# Editing a minibinder against a Brassica RNase H domain protein

The target is an RNase H type-1 domain-containing protein from Brassica, and the sequence used here may be just one domain of it.

Target sequence: MYTDAAWNPSMMCAGLAWIIEDAESSSSHSAASSFVTSPLIAEILMTRNAMISALHCGINSLSVLSDSQVLINLVKSRGRHLQIAVLLNDIYLFFPLFNAIQFKFIPRLDNSRADSVAK

The site combines an exposed strand edge, around target Ile101 and Phe103, with neighboring helices. It offers nonpolar surface at Val75, Phe95 and Pro96, and positive charge at Lys76, Arg78 and Lys104.

The starting minibinder has 92 residues: SVNFEILSFEADYDYDDDGYETARGSARALYEGTVYIVDFAYDGKKELIDMSLYPESGSPDDASFMVMRAPSSASDDDVLAAVEAYINIYFN

The predicted pose of the binder on its target:
């Protein structure tokens, strides 16, 4: 699954986008969120929404492809950063609902589809 | 399927304050001429294995991350199977 978020600091909002692919199909998804105070918060909200969407599609083995190693390392930390630990709580609660979930870095040039949808 | 070779596997088993089994350790895997490190942390209370994968020449700060379901008690074979499954997912 490819993910990206586009944050607008002057309006404190973000466009969220993810692309769900399996062997047979590909689907693009987007959402908007208000009261988003940083690009990292936008990435967290996008990841949460993308995981919910995957679960609703009956997906139980998921690869989250992101061009943000900061997001990946933050999720890996299991909430050692107290100021954002509450925002990550849903992501951690969803882990046992998957048989396996991976967070893998991809270069931004390889994420152009999700980036376009987020904007 | 992905062709790789496990070069080493080390696991330290312990119990948490509530008596649930835990394990931490790493594996080294050879894939297409490059050695990769897979660090892992098994939590028997949560029934999950956290794993990260990076080239030995690289840094854990550049790792991918995997969470996989695990049983409430895990042997070396269970942990190694999870590590091998992760390597197959990562390179496939």
């Amino acid at each position: 699954m490819y993910t990206d978020a586009a944050w607008n600091p002057s309006m404190m909002c973000a466009g969220l986008a993810w692309i769900i692919e399996d062997a047979e199909s590909s689907s693009s998804h987007s959402a908007a969120s208000s009261f988003v105070t940083s690009p990292l918060i936008a990435e967290i909200l996008m990841t949460r929404n993308a995981m919910i969407s995957a679960l609703h599609c009956g997906i139980n083995s998921l690869s989250v492809l992101s061009d943000s190693q900061v997001l990946i390392n933050l999720v890996k930390s299991r909430g050692r950063h107290l100021q954002i630990a509450v925002l990550l709580n849903d992501i951690y609660l969803f882990f046992p609902l998957f048989n396996a979930i991976q967070f893998k870095f991809i270069p931004r040039l390889d994420n152009s589809r999700a980036d376009s949808v987020a904007k | 399927s992905v062709n790789f070779e496990i070069l080493s596997f080390e696991a330290d088993y312990d119990y948490d304050d509530d008596g649930y089994e835990t394990a931490r350790g790493s594996a080294r895997a050879l894939y297409e001429g490059t050695v990769y490190i897979v660090d892992f942390a098994y939590d028997g209370k949560k029934e999950l294995i956290d794993m990260s994968l990076y080239p030995e020449s690289g840094s854990p700060d550049d790792a991918s991350f995997m969470v996989m379901r695990a049983p409430s008690s895990a042997s070396d074979d269970d942990v190694l199977a999870a590590v091998e499954a992760y390597i197959n997912i990562y390179f496939n």

The binder's fifth strand pairs with that edge: Phe65, Val67 and Arg69 form backbone hydrogen bonds with target Phe103, Ile101 and Asn99, respectively. The binder's fourth strand, the loop between these strands and its helix add flanking contacts.

All structures and outcomes here are computational predictions, not assay results. Each design is compared with the template, meaning the best design so far.

## Design 1

L48T+M68I+Y90W ranks worse than the starting template. Originally, the binder's strand residues Leu48 and Met68 rest on target Pro96 and Ala100, and its helix residue Tyr90 lies against target Lys104. The edited binder cannot be placed reliably, so contacts do not explain the decline.

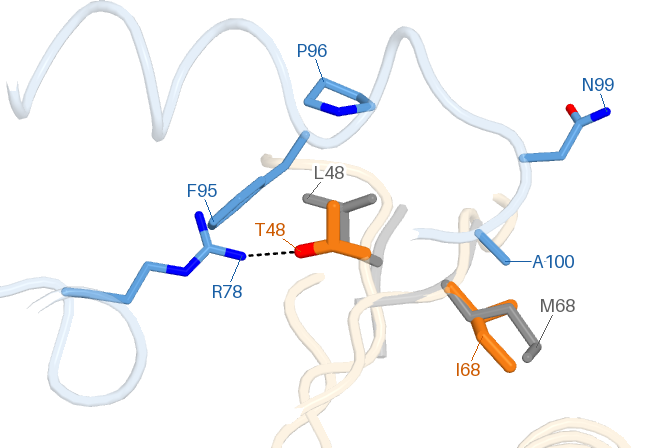
L48T and M68I near target Pro96 and Ala100, with old side chains gray, new ones orange and target residues blue. The close-ups each come from a single predicted structure, whose polar contacts are dashed; the text goes by what most predictions agree on, which may be fewer bonds.

## Design 2

F65R+M66I+Y90D scores far below the template. Binder Phe65 normally nestles against target Val75, Lys76 and Phe103, while Met66 covers the target strand. No dependable binding geometry emerges. Arginine plausibly suits this nonpolar patch with its positive rim poorly, though the other edits may contribute.

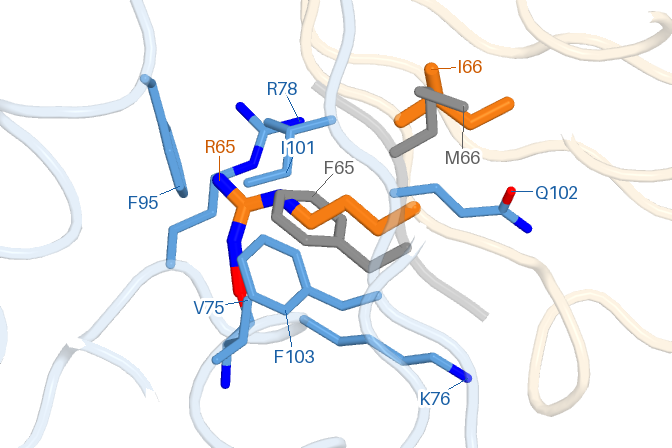
F65R and M66I with target Val75, Lys76, Gln102 and Phe103.

## Design 3

With A63S+R69K+I89V, the modelled interface improves greatly, and all three edits enter the template. In the binder's loop, Ser63 keeps the backbone hydrogen bond to target Gln69 and adds a bond to target Lys76, which alanine's methyl group cannot make. Binder Lys69 retains the backbone pairing with target Asn99 but drops arginine's additional bond to it. Helix position 89 stays peripheral.

Nearby, binder Ser64 gains a hydrogen bond to the backbone of target Phe105, and Phe65 reaches target Ile72. Binder Lys46 also no longer sits close to the like-charged target Arg78. A better anchored loop may explain the gain, but no edit is isolated.

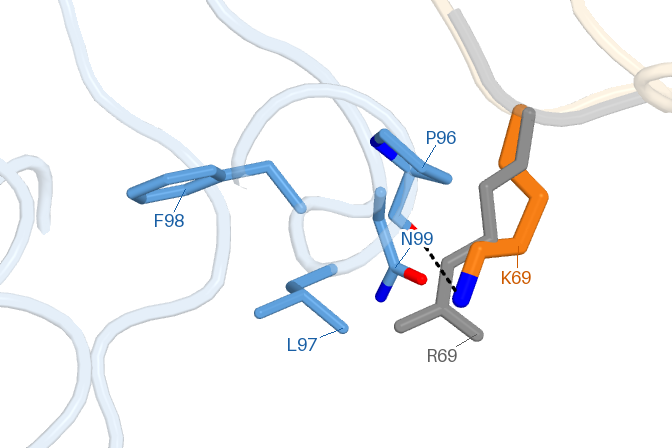
R69K beside target Pro96, Phe98 and Asn99.

## Design 4

D50N+D61I+F65A is computed to be strongly unfavorable. The complex is too uncertain to read, but the template shows what is at stake. Asparagine cannot keep binder Asp50's salt bridge to target Arg78, and alanine removes the well-packed Phe65 ring. Isoleucine puts a greasy side chain on binder position 61, whose backbone bonds to target Asn73.

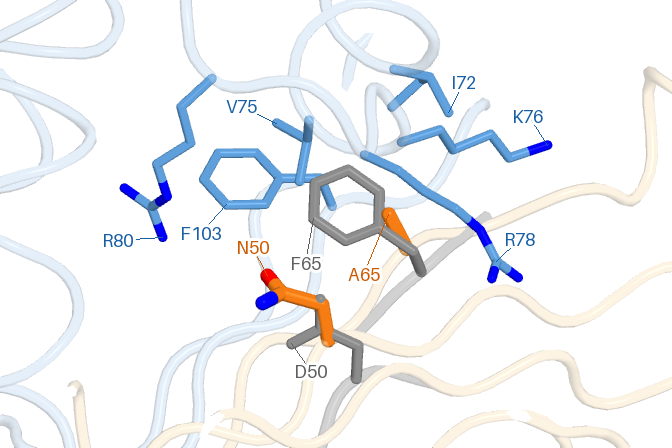
F65A and D50N with target Val75, Lys76, Arg78 and Phe103.

## Design 5

S63L+F65Y+V67W scores below the template. Binder Leu63 trades hydrogen bonds with target Gln69 and Lys76 for backbone pairing with Phe105. On the binder strand, Tyr65 shifts its packing from target Ile72 and Phe103 to Phe95, and Trp67 spreads onto target Pro96 and Ile101. The salt bridge to target Arg78 disappears, suggesting that the added bulk displaces neighboring contacts.

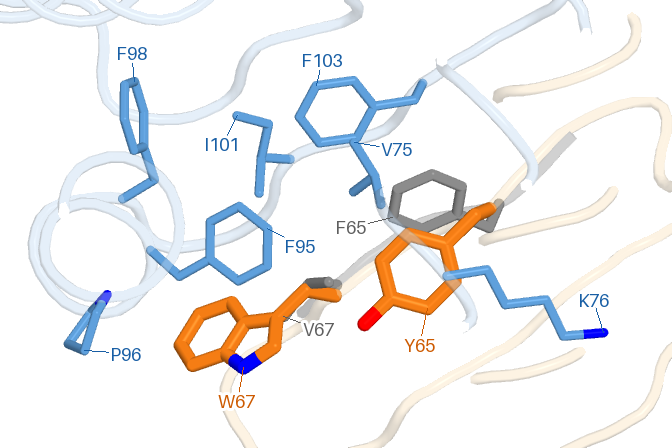
F65Y and V67W among target Val75, Phe95, Pro96 and Ile101.

## Design 6

S64T+F65L+Y86F ranks far worse. In the template, binder Ser64 bonds to target Phe105, and helix residue Tyr86 leans on target Gln102. The edits look conservative, yet they add a branch at 64, remove the flat ring at 65 and delete a hydroxyl at 86. Without a trustworthy model of the complex, the cause stays open.

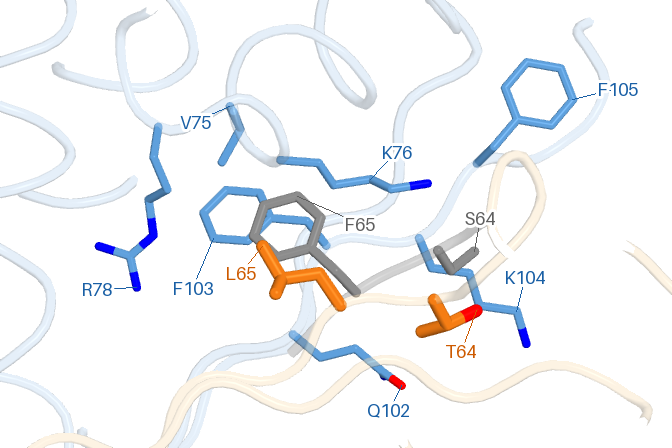
F65L and S64T with target Val75, Phe103, Lys104 and Phe105.

## Design 7

D62E+A85F+N92Q ranks better and becomes the template. On the binder helix, Ala85 has no lasting target contact, whereas Phe85 reaches target Ala100, taking over from binder Met68. Loop position 62 still only grazes target Gln69, and the binder's terminal Gln92 finds no stable partner. The ring covering a small nonpolar residue is the likeliest benefit, although it is not tested alone.

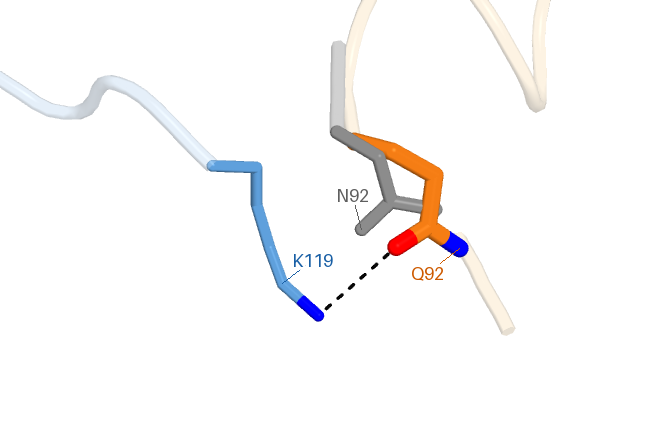
N92Q shown with target Lys119.

## Design 8

Under E62T+F65M+M68A, the modelled interface deteriorates sharply. Binder Met65 keeps the strand pairing but loses target Ile72, and Ser64 loses its bond to target Phe105. Binder Thr62 remains marginal, while Ala68 touches target Ala100. A flexible methionine may fill the patch less well than a rigid ring.

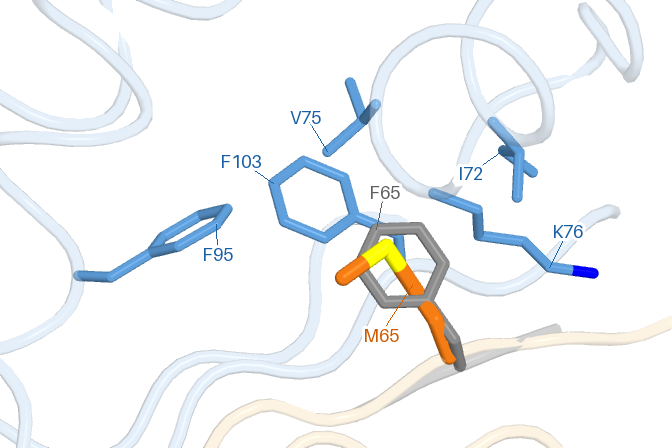
F65M among target Ile72, Val75, Lys76 and Phe103.

## Design 9

S63E+S64F+V89S scores far below the template. Binder Glu63 engages target Gln69 and Phe105 but lets go of Lys76, while Phe64 lacks serine's hydrogen-bonding hydroxyl. Binder Ser89 gains a bond to target Gln102. However, the backbones of binder Pro60 and Asp61 release target Lys76 and Asn73, so the larger side chains may unseat the loop.

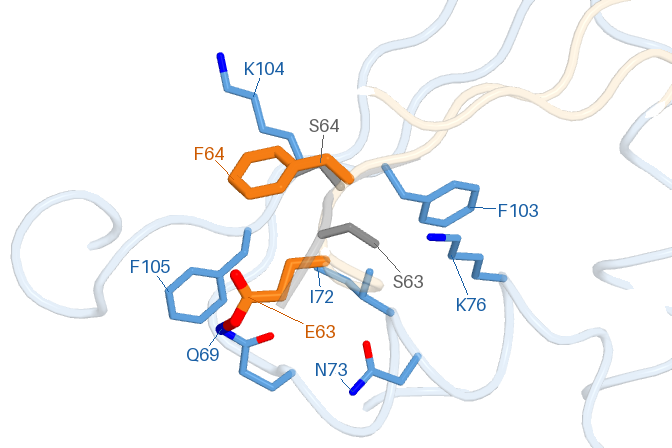
S63E and S64F near target Gln69, Lys76, Lys104 and Phe105.

## Design 10

L48Y+P60D+E62R is computed to be highly unfavorable. Binder Tyr48 loses leucine's packing on target Pro96, and Asp60 loses proline's backbone bond to target Lys76. Binder Arg62 settles against target Gln69, but hydrogen bonds from binder positions 61, 63 and 64 vanish. Proline's rigidity may help hold this loop in shape.

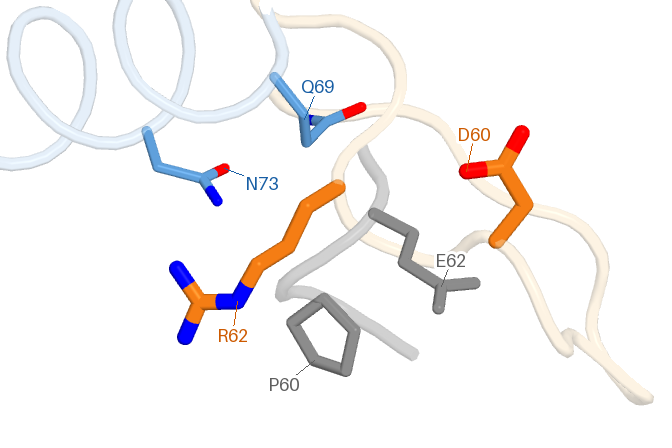
E62R and P60D with target Gln69 and Asn73.

## Design 11

E62D+S64P+M68V ranks far worse than the template. Binder Asp62 gains a hydrogen bond to target Asn73, and Val68 meets target Ala100. Binder Pro64 still touches target Lys104 but makes no bond to Phe105, and the loop's backbone bonds to target Asn73 and Gln69 are lost. Proline probably distorts the entry into the pairing strand.

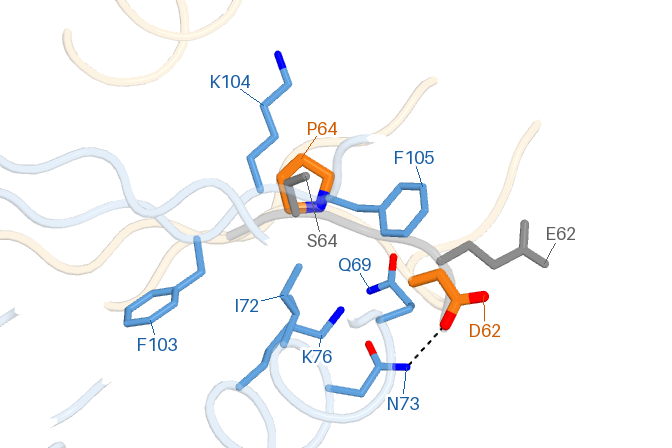
S64P and E62D near target Gln69, Asn73, Lys104 and Phe105.

## Design 12

The modelled interface deteriorates with S52A+S63D+Y90W. Binder Asp63 forms a salt bridge with target Lys76 and pairs with Phe105, but the loop gives up backbone bonds to target Gln69 and Asn73. Binder Trp90 still lies against target Lys104 without tyrosine's backbone bond, and strand position 52 stays marginal. The new charge pair apparently does not repay these losses.

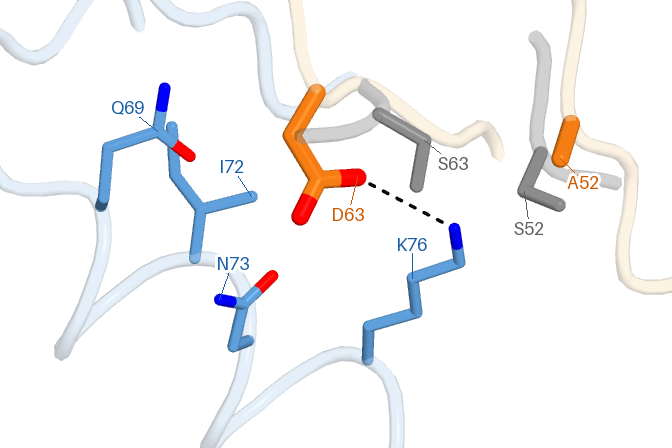
S63D and S52A with target Gln69, Ile72, Asn73 and Lys76.

## Design 13

S52D+V67S+K69M scores far below the template. Binder Asp52 gains a salt bridge to target Lys76, and binder Ser67 and Met69 keep their predecessors' partners, though Ser64 loses its bond to target Phe105. The contacts explain little of so large a drop. One possibility is that polar serine suits target Phe95 less well than valine, a good strand former.

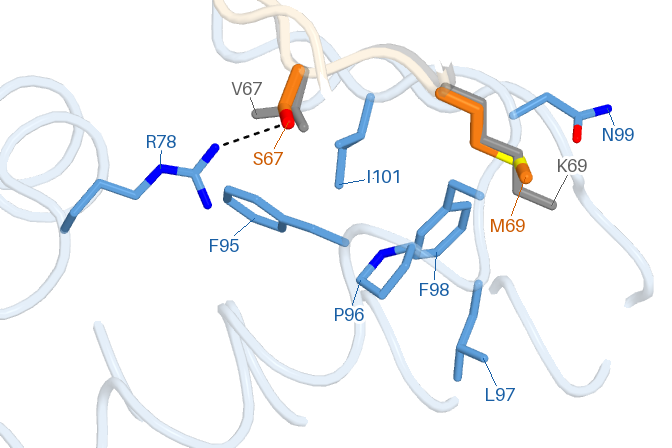
V67S and K69M beside target Phe95, Phe98, Asn99 and Ile101.

## Design 14

L48R+K69H+Y86F ranks much worse. Binder Arg48 leaves target Pro96 and only brushes Phe95. Binder His69 preserves the backbone pairing but no longer packs against target Phe98 and Asn99, while Phe86 keeps tyrosine's contact with target Gln102. Thinner packing around this end of the target strand is a likely cost.

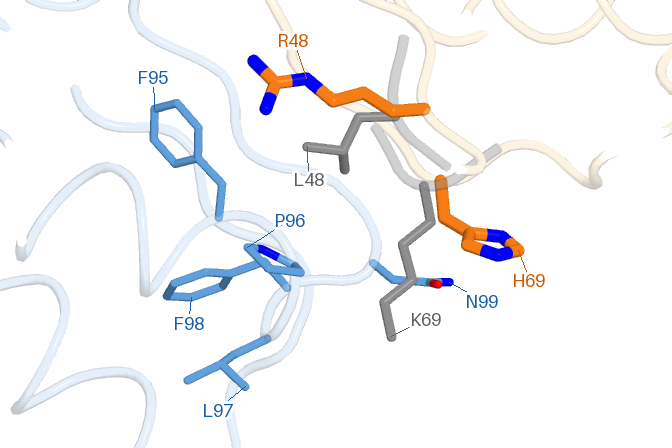
K69H and L48R near target Phe95, Pro96, Phe98 and Asn99.

## Design 15

S63A+K69R+F85D is computed to be very unfavorable. Binder Ala63 forfeits the hydrogen bond to target Lys76, and Asp85 loses the ring's contact with target Ala100. Binder Arg69 bonds to the backbone of target Pro96 but leaves Phe98. Losing both the hydroxyl and the ring plausibly outweighs that new bond.

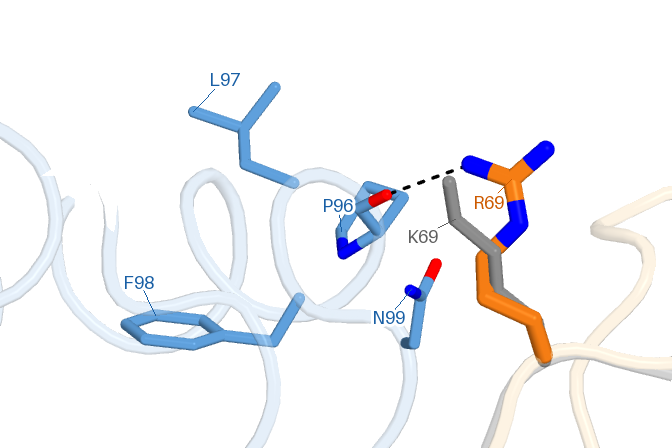
K69R with target Pro96, Phe98 and Asn99.

## Design 16

With E62D+F65W+K69R, the modelled interface deteriorates greatly. Binder Trp65 exchanges target Ile72 for Phe95, Arg69 again leaves target Phe98, and Asp62 has no consistent partner. Binder Ser63 and Ser64 lose their bonds to target Gln69 and Phe105, respectively. The larger ring may push this stretch out of position.

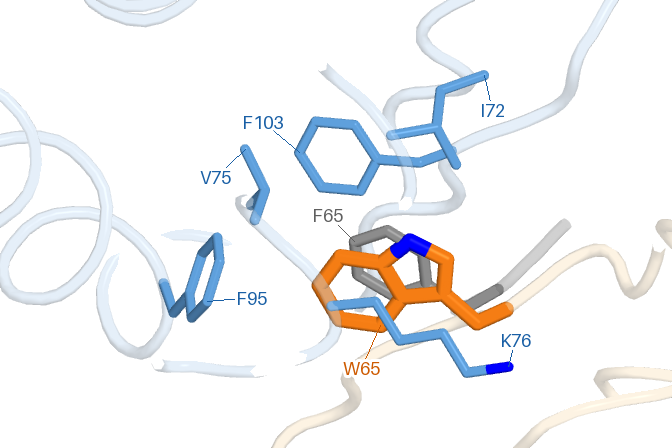
F65W among target Ile72, Val75, Phe95 and Phe103.

## Design 17

S63A+V89I+Q92N ranks far worse than the template. Binder Ala63 keeps its backbone bond to target Gln69 but loses the bond to Lys76. Binder positions 89 and 92 have little or no target contact before or after. This points to the serine hydroxyl as important, though indirect effects of the other edits remain possible.

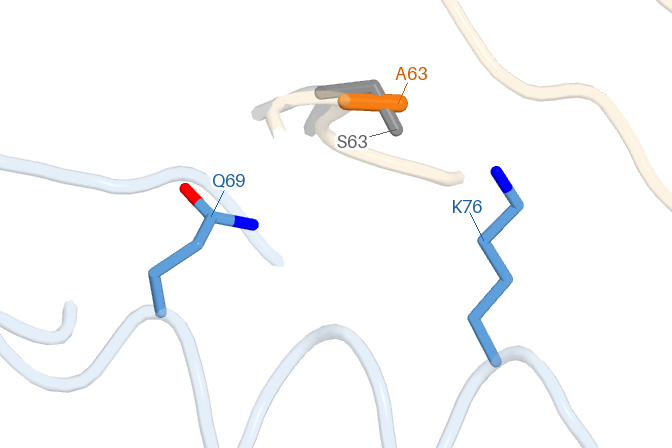
S63A with target Gln69 and Lys76.

## The resulting binder

Design 7 is the overall best. It carries A63S+R69K+I89V and D62E+A85F+N92Q, ranks far better than the start and has a confidently predicted interface.

Final sequence: SVNFEILSFEADYDYDDDGYETARGSARALYEGTVYIVDFAYDGKKELIDMSLYPESGSPDESSFMVMKAPSSASDDDVLAAVEFYINVYFQ

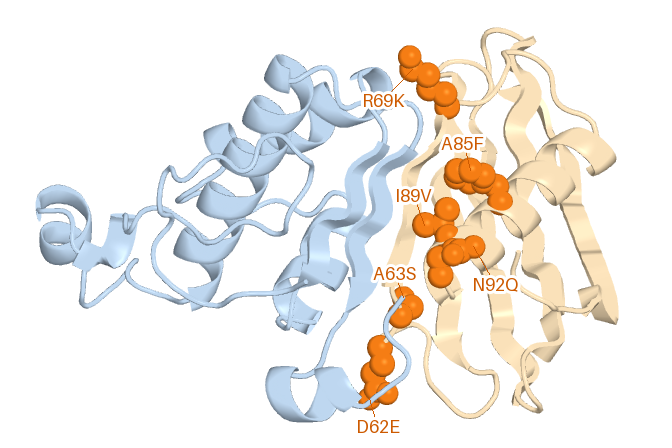
The whole final complex, with the target pale blue, the binder pale orange and side chains that differ from the start as orange spheres.

## What this target wants from a binder

The predictions favor a strand that pairs with target Phe103, Ile101 and Asn99 through binder positions 65, 67 and 69. Because edits come in groups, side-chain preferences are inferences. Phenylalanine appears best at 65, where it spans target Ile72, Val75, Lys76 and Phe103; every design replacing it ranks worse. Compact, nonpolar valine suits 67 against target Phe95, and lysine's long chain suits 69 along target Phe98.

Just before that stretch, the models favor small hydroxyl side chains, with binder Ser63 bonding to target Lys76 and Ser64 to target Phe105, supported by backbone bonds from binder Pro60 and Asp61. On one flank, binder Leu48 covers target Pro96 and acidic Asp50 pairs with target Arg78. On the other, the binder's aromatic Phe85, Tyr86 and Tyr90 meet target Ala100, Gln102 and Lys104.

The predictions disfavor designs with bulk at binder positions 63 and 64, proline at 64, or charge in place of nonpolar packing at 48, 65 and 85. New salt bridges to target Lys76 do not rescue designs that give up existing hydrogen bonds.